# Designing a minibinder against the helical face of a DUF309 domain protein

The target is a DUF309 domain-containing protein from the Cyanobacteriota/Melainabacteria group, and the site is awkward because it mixes two kinds of chemistry. Its helices offer aromatic and greasy surface (F23, W33, Y55, V52, V63, L68) interleaved with charge: acids at E27 and E30, and many bases, including R41, R59, K67, R71 and R75. A binder has to cover the first without leaving the second badly matched. The binder here is a 67-residue helical minibinder, and its helices 2 and 3 are where most of the substitutions fell.

Nothing below was measured in a lab: the structures are modelled, and each effect was called from how a structure prediction model scored the interface. Each variant is compared with the template, meaning the best design so far.

Target sequence: MNEKERMEEFLTGVGQFNRREFFECHETLEHLWTNDRSPERELIQGIIQIAVGYYHYLRSNRVGALKLLTRGLARVKKFQDKTMRLNIRQFALDVESNIHSIETSQVDTFPPITIPIIEVLQD

Starting binder sequence: MTREEVEAYEEEVRRQLYGAKSLTEAFRILDQGIDRVQRGASPEDVYRFREVIVDVYLEVRDVIMAR

The predicted pose of the binder on its target:
Amino acid sequence: MNEKERMEEFLTGVGQFNRREFFECHETLEHLWTNDRSPERELIQGIIQIAVGYYHYLRSNRVGALKLLTRGLARVKKFQDKTMRLNIRQFALDVESNIHSIETSQVDTFPPITIPIIEVLQD
Amino acid sequence: MTREEVEAYEEEVRRQLYGAKSLTEAFRILDQGIDRVQRGASPEDVYRFREVIVDVYLEVRDVIMAR
């Protein structure tokens, strides 16, 4: 897979995330991740984990959501802004805010959260 | 589902997860397992099942990612 095709597939997965198509996002990015040996492989995994976390949040699985979001966030936070053309800092802040809201809620409640958009940066 | 049925199914899902060869397969097993229990079990049994199976899924994910 050349760099253009890699970036196209990555941005396809990001677009799926932004449309709340989390299952499709997971499949697209896993295909990319399987064949990726770059340092960005861990960023891709982090995004997958966050997507799966939000998928489970929307299905009322608070425990699964917290575990997946937290682990995915830890991976994403290792990367600097503009890695793979993403606004990583803002995305990490948004996910972290969601985790805090979920953590501080009562066990049987699902606080209103705004699932973030992953902003793709212009050149 | 009775509690006994959920507990038997939990063991089956655990076995399937430990046998998963890819992240996609592990995610599909997790998703289908939660969906089945959520449709048929008491809220308490659903909560317990989710807690256990998500932990297994995360362990399997770490193993696959280390390859």

The starting binder had no reliably predicted placement on the target, so its contacts could not be read.

## 1. F27L

This variant carried one substitution in binder helix 2, F27L, trading an aromatic ring for a smaller, branched aliphatic side chain. Predicted binding was weaker, and the template stayed as it was. Neither the phenylalanine nor the leucine came with a trustworthy pose, so the contacts offer no explanation.

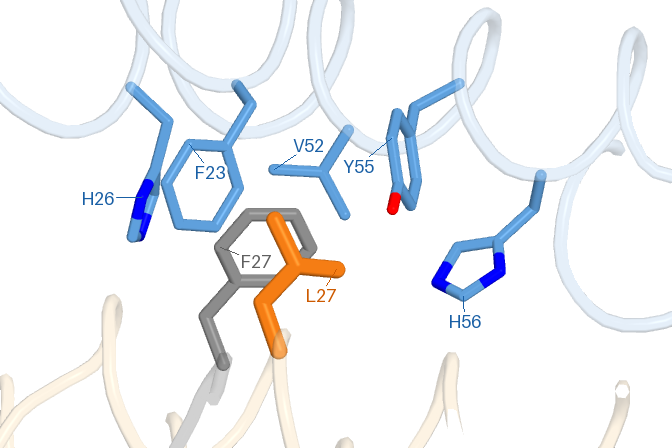
Close-up of F27L, with the old side chain in gray, the new one in orange and target residues F23, H26, V52, Y55 and H56 in blue. In every panel, a dashed line is a polar contact in that particular model; a bond that most other predictions lack is treated as absent in the text.

## 2. L23Y, F27E, L58Q and M65E

Four substitutions came together: L23Y and F27E in binder helix 2, L58Q and M65E in helix 3. Predicted binding was again weaker, so the template did not change. All four replaced a hydrophobic side chain with a more polar one, and two added negative charge. Lost greasy surface is a reasonable suspect, but no dependable pose existed before or after, and the four effects cannot be separated.

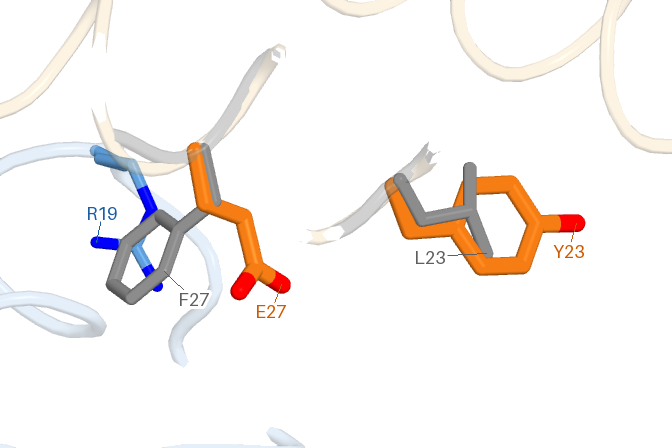
Close-up of F27E and L23Y, with the old binder laid onto the new pose and target residue R19 drawn.

## 3. R61E

Here a single substitution in binder helix 3, R61E, swapped a long basic side chain for an acidic one. Predicted binding was stronger, and R61E was carried into the template. The old arginine had no readable contacts; the new glutamate was modelled against target Q49, with a hydrogen bond to it. Charge may have helped, since this side of the target is rich in bases such as R71 and R75, although no salt bridge to them was modelled.

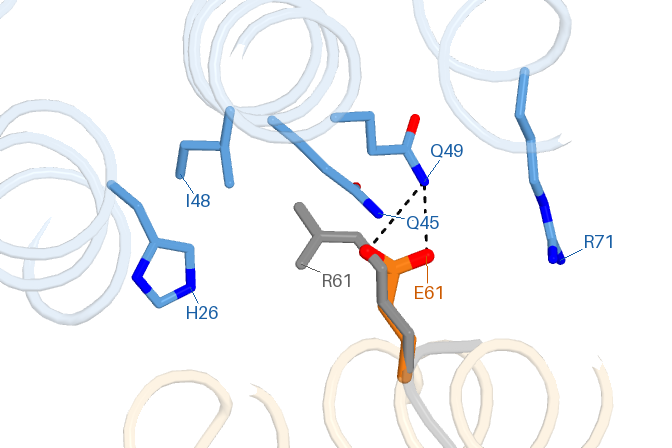
Close-up of R61E with target residues H26, Q45, I48, Q49 and R71.

## 4. R28W, L30K, Y47F and L58Y

This variant combined R28W and L30K in binder helix 2 with Y47F and L58Y in helix 3. Predicted binding was much weaker, and the template was kept.

In the template, binder R28 lay against target F23 and formed a salt bridge with E27, L30 covered H56, Y47 sat on V63, and L58 rested on R71. None of these contacts could be read in the variant, whose pose was unreliable. R28W removed the charge that paired with E27, and L30K put a charge where a greasy side chain had been; either could have hurt, but the set does not say which did.

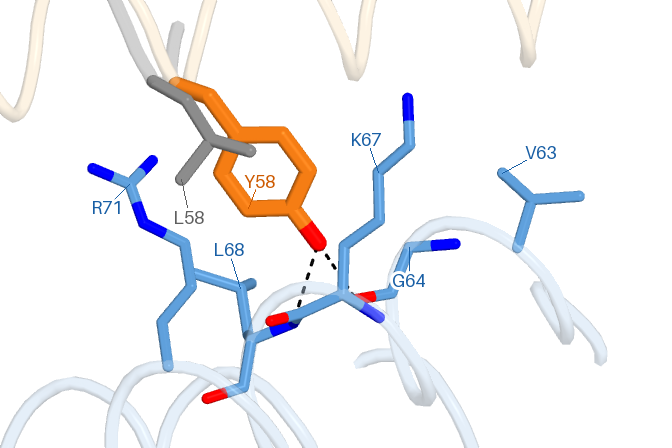
Close-up of L58Y with target residues V63, G64, K67, L68 and R71.

## 5. D35E

The only substitution was D35E in binder helix 2, which kept the negative charge and lengthened the side chain. Predicted binding was about the same, so the template stood. Aspartate had formed a salt bridge with target R59, and glutamate formed it too. The preserved charge pairing probably explains the lack of change.

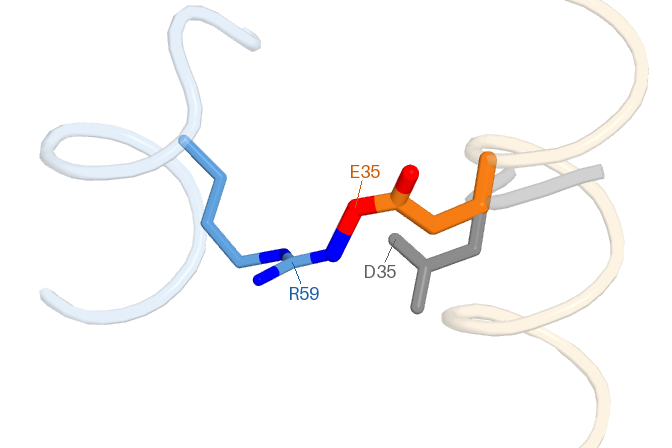
Close-up of D35E with target residue R59.

## 6. M65F

In this variant binder helix 3 received M65F, a flexible thioether side chain giving way to an aromatic ring. Predicted binding was much stronger, and M65F joined the template.

Methionine had touched target W33 and Q45. Phenylalanine kept both, reached Q49 and R75 as well, and its backbone hydrogen-bonded to Q45. A flat ring suits a neighborhood containing a tryptophan, which is a likely part of the gain. Elsewhere, binder T24 now met E27, L58 met L68, and the backbone of R67 bonded to R41, while L23 lost its contact with W33.

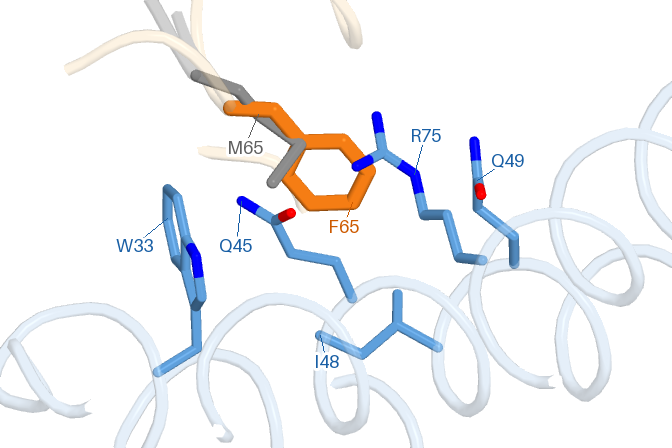
Close-up of M65F with target residues W33, Q45, I48, Q49 and R75.

## 7. R28L, L30M, D35E and F65H

Three substitutions in binder helix 2, R28L, L30M and D35E, were joined by F65H in helix 3. Predicted binding was much weaker, and the template was unchanged.

Leucine at 28 still covered target F23 but could not form the salt bridge with E27. Methionine at 30 kept H56, and glutamate at 35 made only marginal contact with R59. Histidine at 65 gained hydrogen bonds to W33, R41 and Q45 yet no longer covered Q49 or R75. One inference is that the added polar contacts did not repay the lost hydrophobic surface and charge pairing, but the blame cannot be assigned to one position.

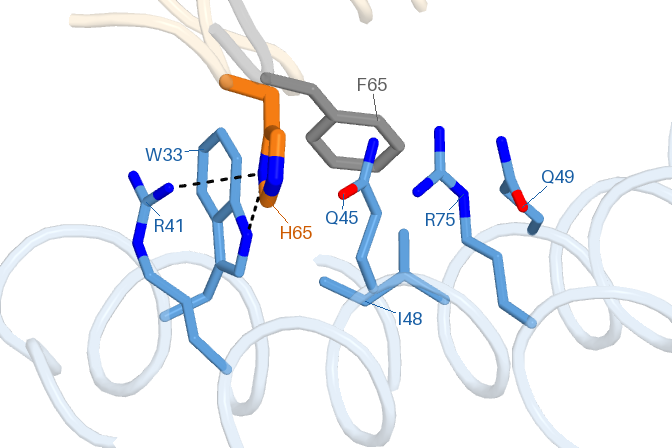
Close-up of F65H with target residues W33, R41, Q45, I48, Q49 and R75.

## 8. D31S

One substitution, D31S in binder helix 2, replaced an acid with a small neutral side chain. Predicted binding was about the same, and the template remained. Aspartate had both a hydrogen bond to target Y55 and a salt bridge with R59; serine kept only its packing against Y55. Charged groups pay a price for giving up water, which may have offset what the salt bridge earned.

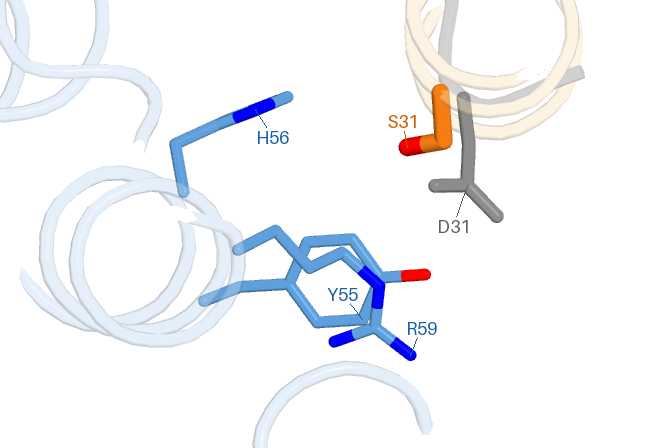
Close-up of D31S with target residues Y55, H56 and R59.

## 9. F27M

Binder position 27 came up again, this time as F27M, an aromatic ring exchanged for a flexible hydrophobic chain. Predicted binding hardly moved, and phenylalanine stayed in the template. Both side chains covered target F23, H26, V52 and Y55, so the unchanged hydrophobic contact fits the result.

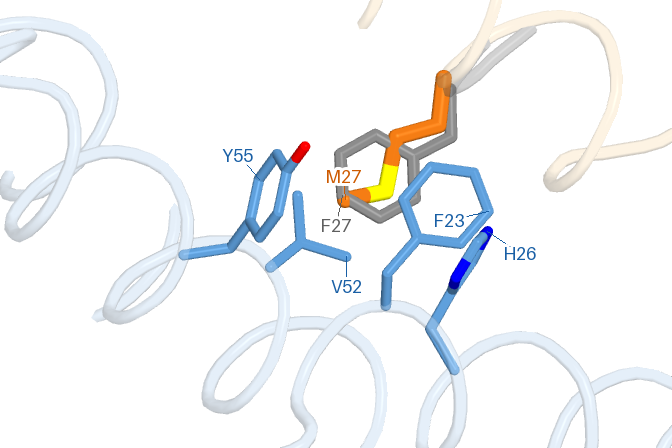
Close-up of F27M with target residues F23, H26, V52 and Y55.

## 10. F27L

The same substitution as in the first variant, F27L, was now made on a template carrying R61E and M65F. Predicted binding was stronger, and F27L was adopted. Leucine touched the same four target residues as phenylalanine, F23, H26, V52 and Y55, and binder T24 additionally reached F23. These contacts do not really explain the gain, nor why the same change had looked unfavorable in the starting design. The surrounding sequence evidently matters.

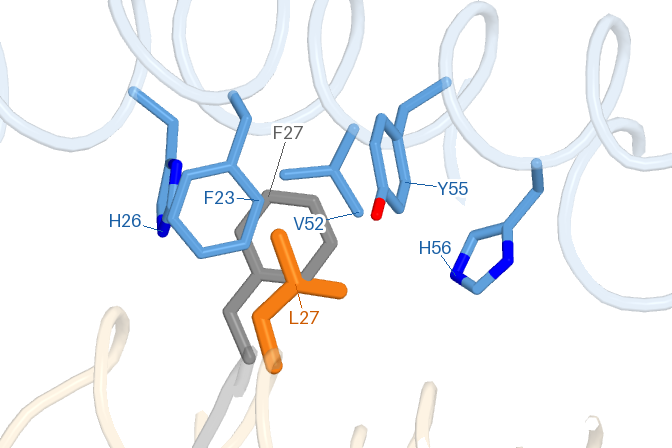
Close-up of F27L with target residues F23, H26, V52, Y55 and H56.

## 11. L23W, R50H, D55W and F65N

L23W in binder helix 2 was combined with R50H, D55W and F65N in helix 3. Predicted binding was much weaker, leaving the template in place.

The template had L23 against target E30, R50 hydrogen-bonded to the backbone of S60, D55 in a salt bridge with K67, and F65 across W33, Q45, Q49 and R75. The variant had no trustworthy pose. Removing the acid facing K67 and the ring near W33 are both plausible causes, but they were not tested apart.

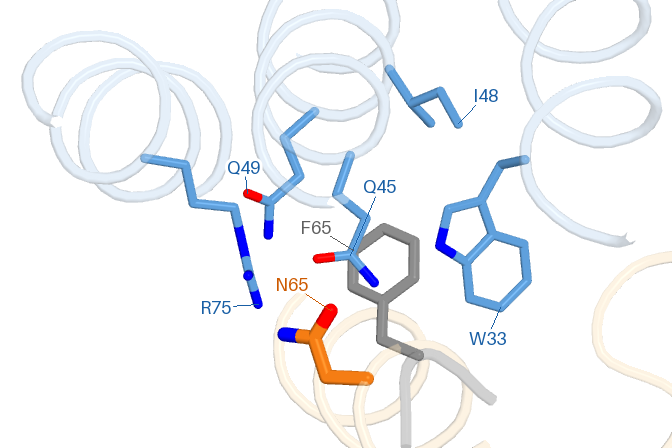
Close-up of F65N, with the variant laid onto the earlier design's pose and target residues W33, Q45, I48, Q49 and R75 drawn.

## 12. R67W

This variant changed the last binder residue, R67W, from a charged chain to a large aromatic one. Predicted binding was much weaker, and arginine was retained. The backbone of R67 had hydrogen-bonded to target R41; tryptophan made only glancing contact with R37 and R41, and binder F65 lost R75. Since the lost bond came from the backbone, the bulk of the new side chain may have shifted the chain end.

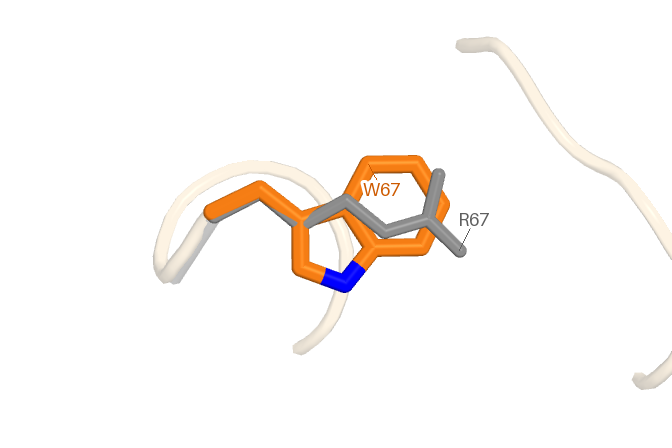
Close-up of R67W, where no target residue is close enough to be drawn.

## 13. E51Q

In binder helix 3, E51Q removed a negative charge while nearly preserving size. Predicted binding was about the same, so E51 stayed. Glutamate had covered target V63 and paired with K67; glutamine kept only V63, and binder T24 drew away from F23. K67 still had binder D55 as an acidic partner, which may be why the loss cost so little.

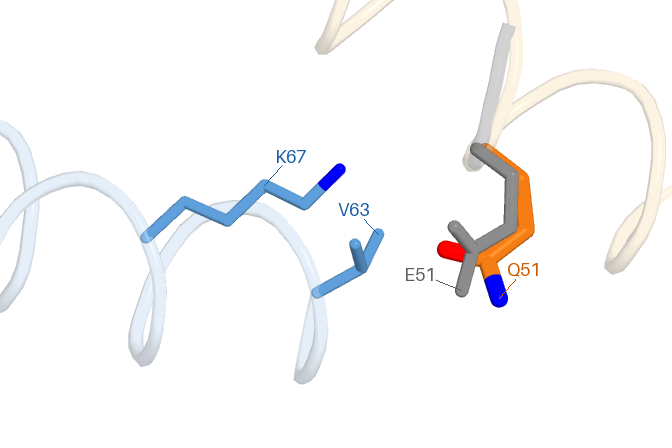
Close-up of E51Q with target residues V63 and K67.

## 14. E61R

E61R reversed the earlier change in binder helix 3, restoring arginine. Predicted binding was much weaker, and glutamate was kept. The hydrogen bond and packing at target Q49 could no longer be read, as the pose became unreliable. This fits the earlier inference that a basic side chain is poorly matched to this base-rich side of the target.

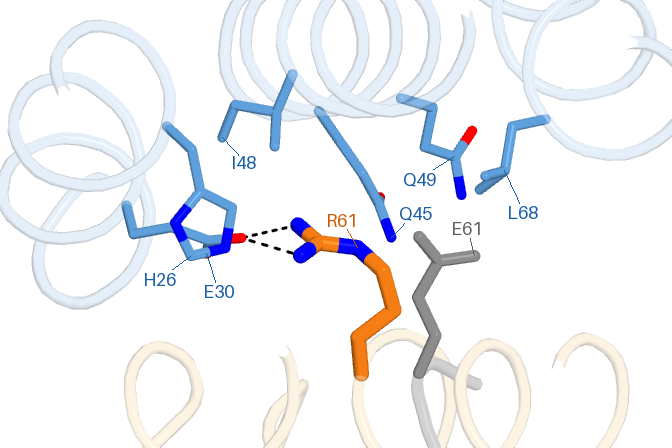
Close-up of E61R with target residues H26, E30, Q45, I48, Q49 and L68.

## 15. L58I

L58I, in binder helix 3, only moved the branch point of an aliphatic side chain. Predicted binding was about the same, and leucine stayed. Both versions covered target K67, L68 and R71, so similar size and greasiness probably account for the tie.

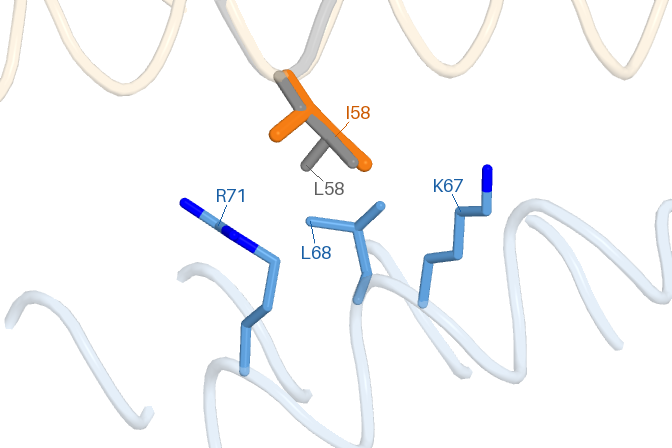
Close-up of L58I with target residues K67, L68 and R71.

## 16. S22T, I34V, P43K and E51Q

The substitutions were S22T in the loop before binder helix 2, I34V within that helix, and P43K and E51Q in helix 3. Predicted binding was stronger, and all four entered the template.

Position 22 stayed at the edge of target E30, V34 lost a slight contact with N61, and position 43 had no steady contact either way. Q51 kept V63 without the K67 salt bridge, while T24 gained H26. E51Q alone had changed little on this same template, so the gain came from the others or from the combination; the contacts do not show which.

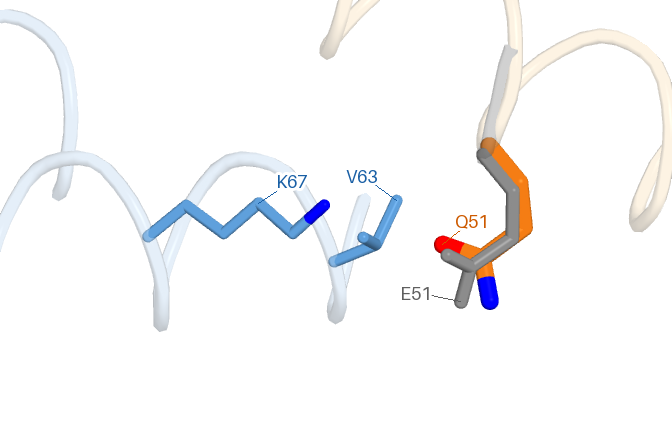
Close-up of E51Q with target residues V63 and K67.

## The final design

The last variant was the best overall, with much stronger predicted binding than the starting design and a confidently modelled interface.

Final binder sequence: MTREEVEAYEEEVRRQLYGAKTLTEALRILDQGVDRVQRGASKEDVYRFRQVIVDVYLEVEDVIFAR

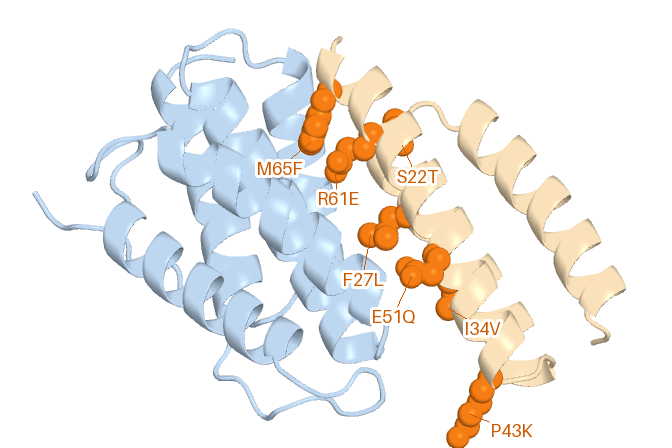
The whole final complex, with the target in pale blue, the binder in pale orange and the side chains that differ from the start as orange spheres.

## What this target wants from a binder

The predictions favor an aromatic, hydrophobic side chain at binder position 65, over target W33, Q45, Q49 and R75. Phenylalanine clearly beat methionine there; histidine, asparagine and glutamate appeared only in losing combinations. Position 61 favors an acid beside Q49, and arginine lost to glutamate in both directions.

Position 27 wants a hydrophobic side chain against F23, H26, V52 and Y55. Leucine was best in the improved template but not in the starting one, so its advantage depends on context. Position 58 accepts leucine or isoleucine over K67, L68 and R71.

Charge needs more selective treatment. Keeping R28 near E27 and D55 near K67 looks prudent, though their replacements were tested only in groups. Position 35 tolerates either acid opposite R59, while the charges at 31 and 51 proved dispensable one at a time. At the chain end, R67 is best left alone, and a bulky tryptophan there is best avoided.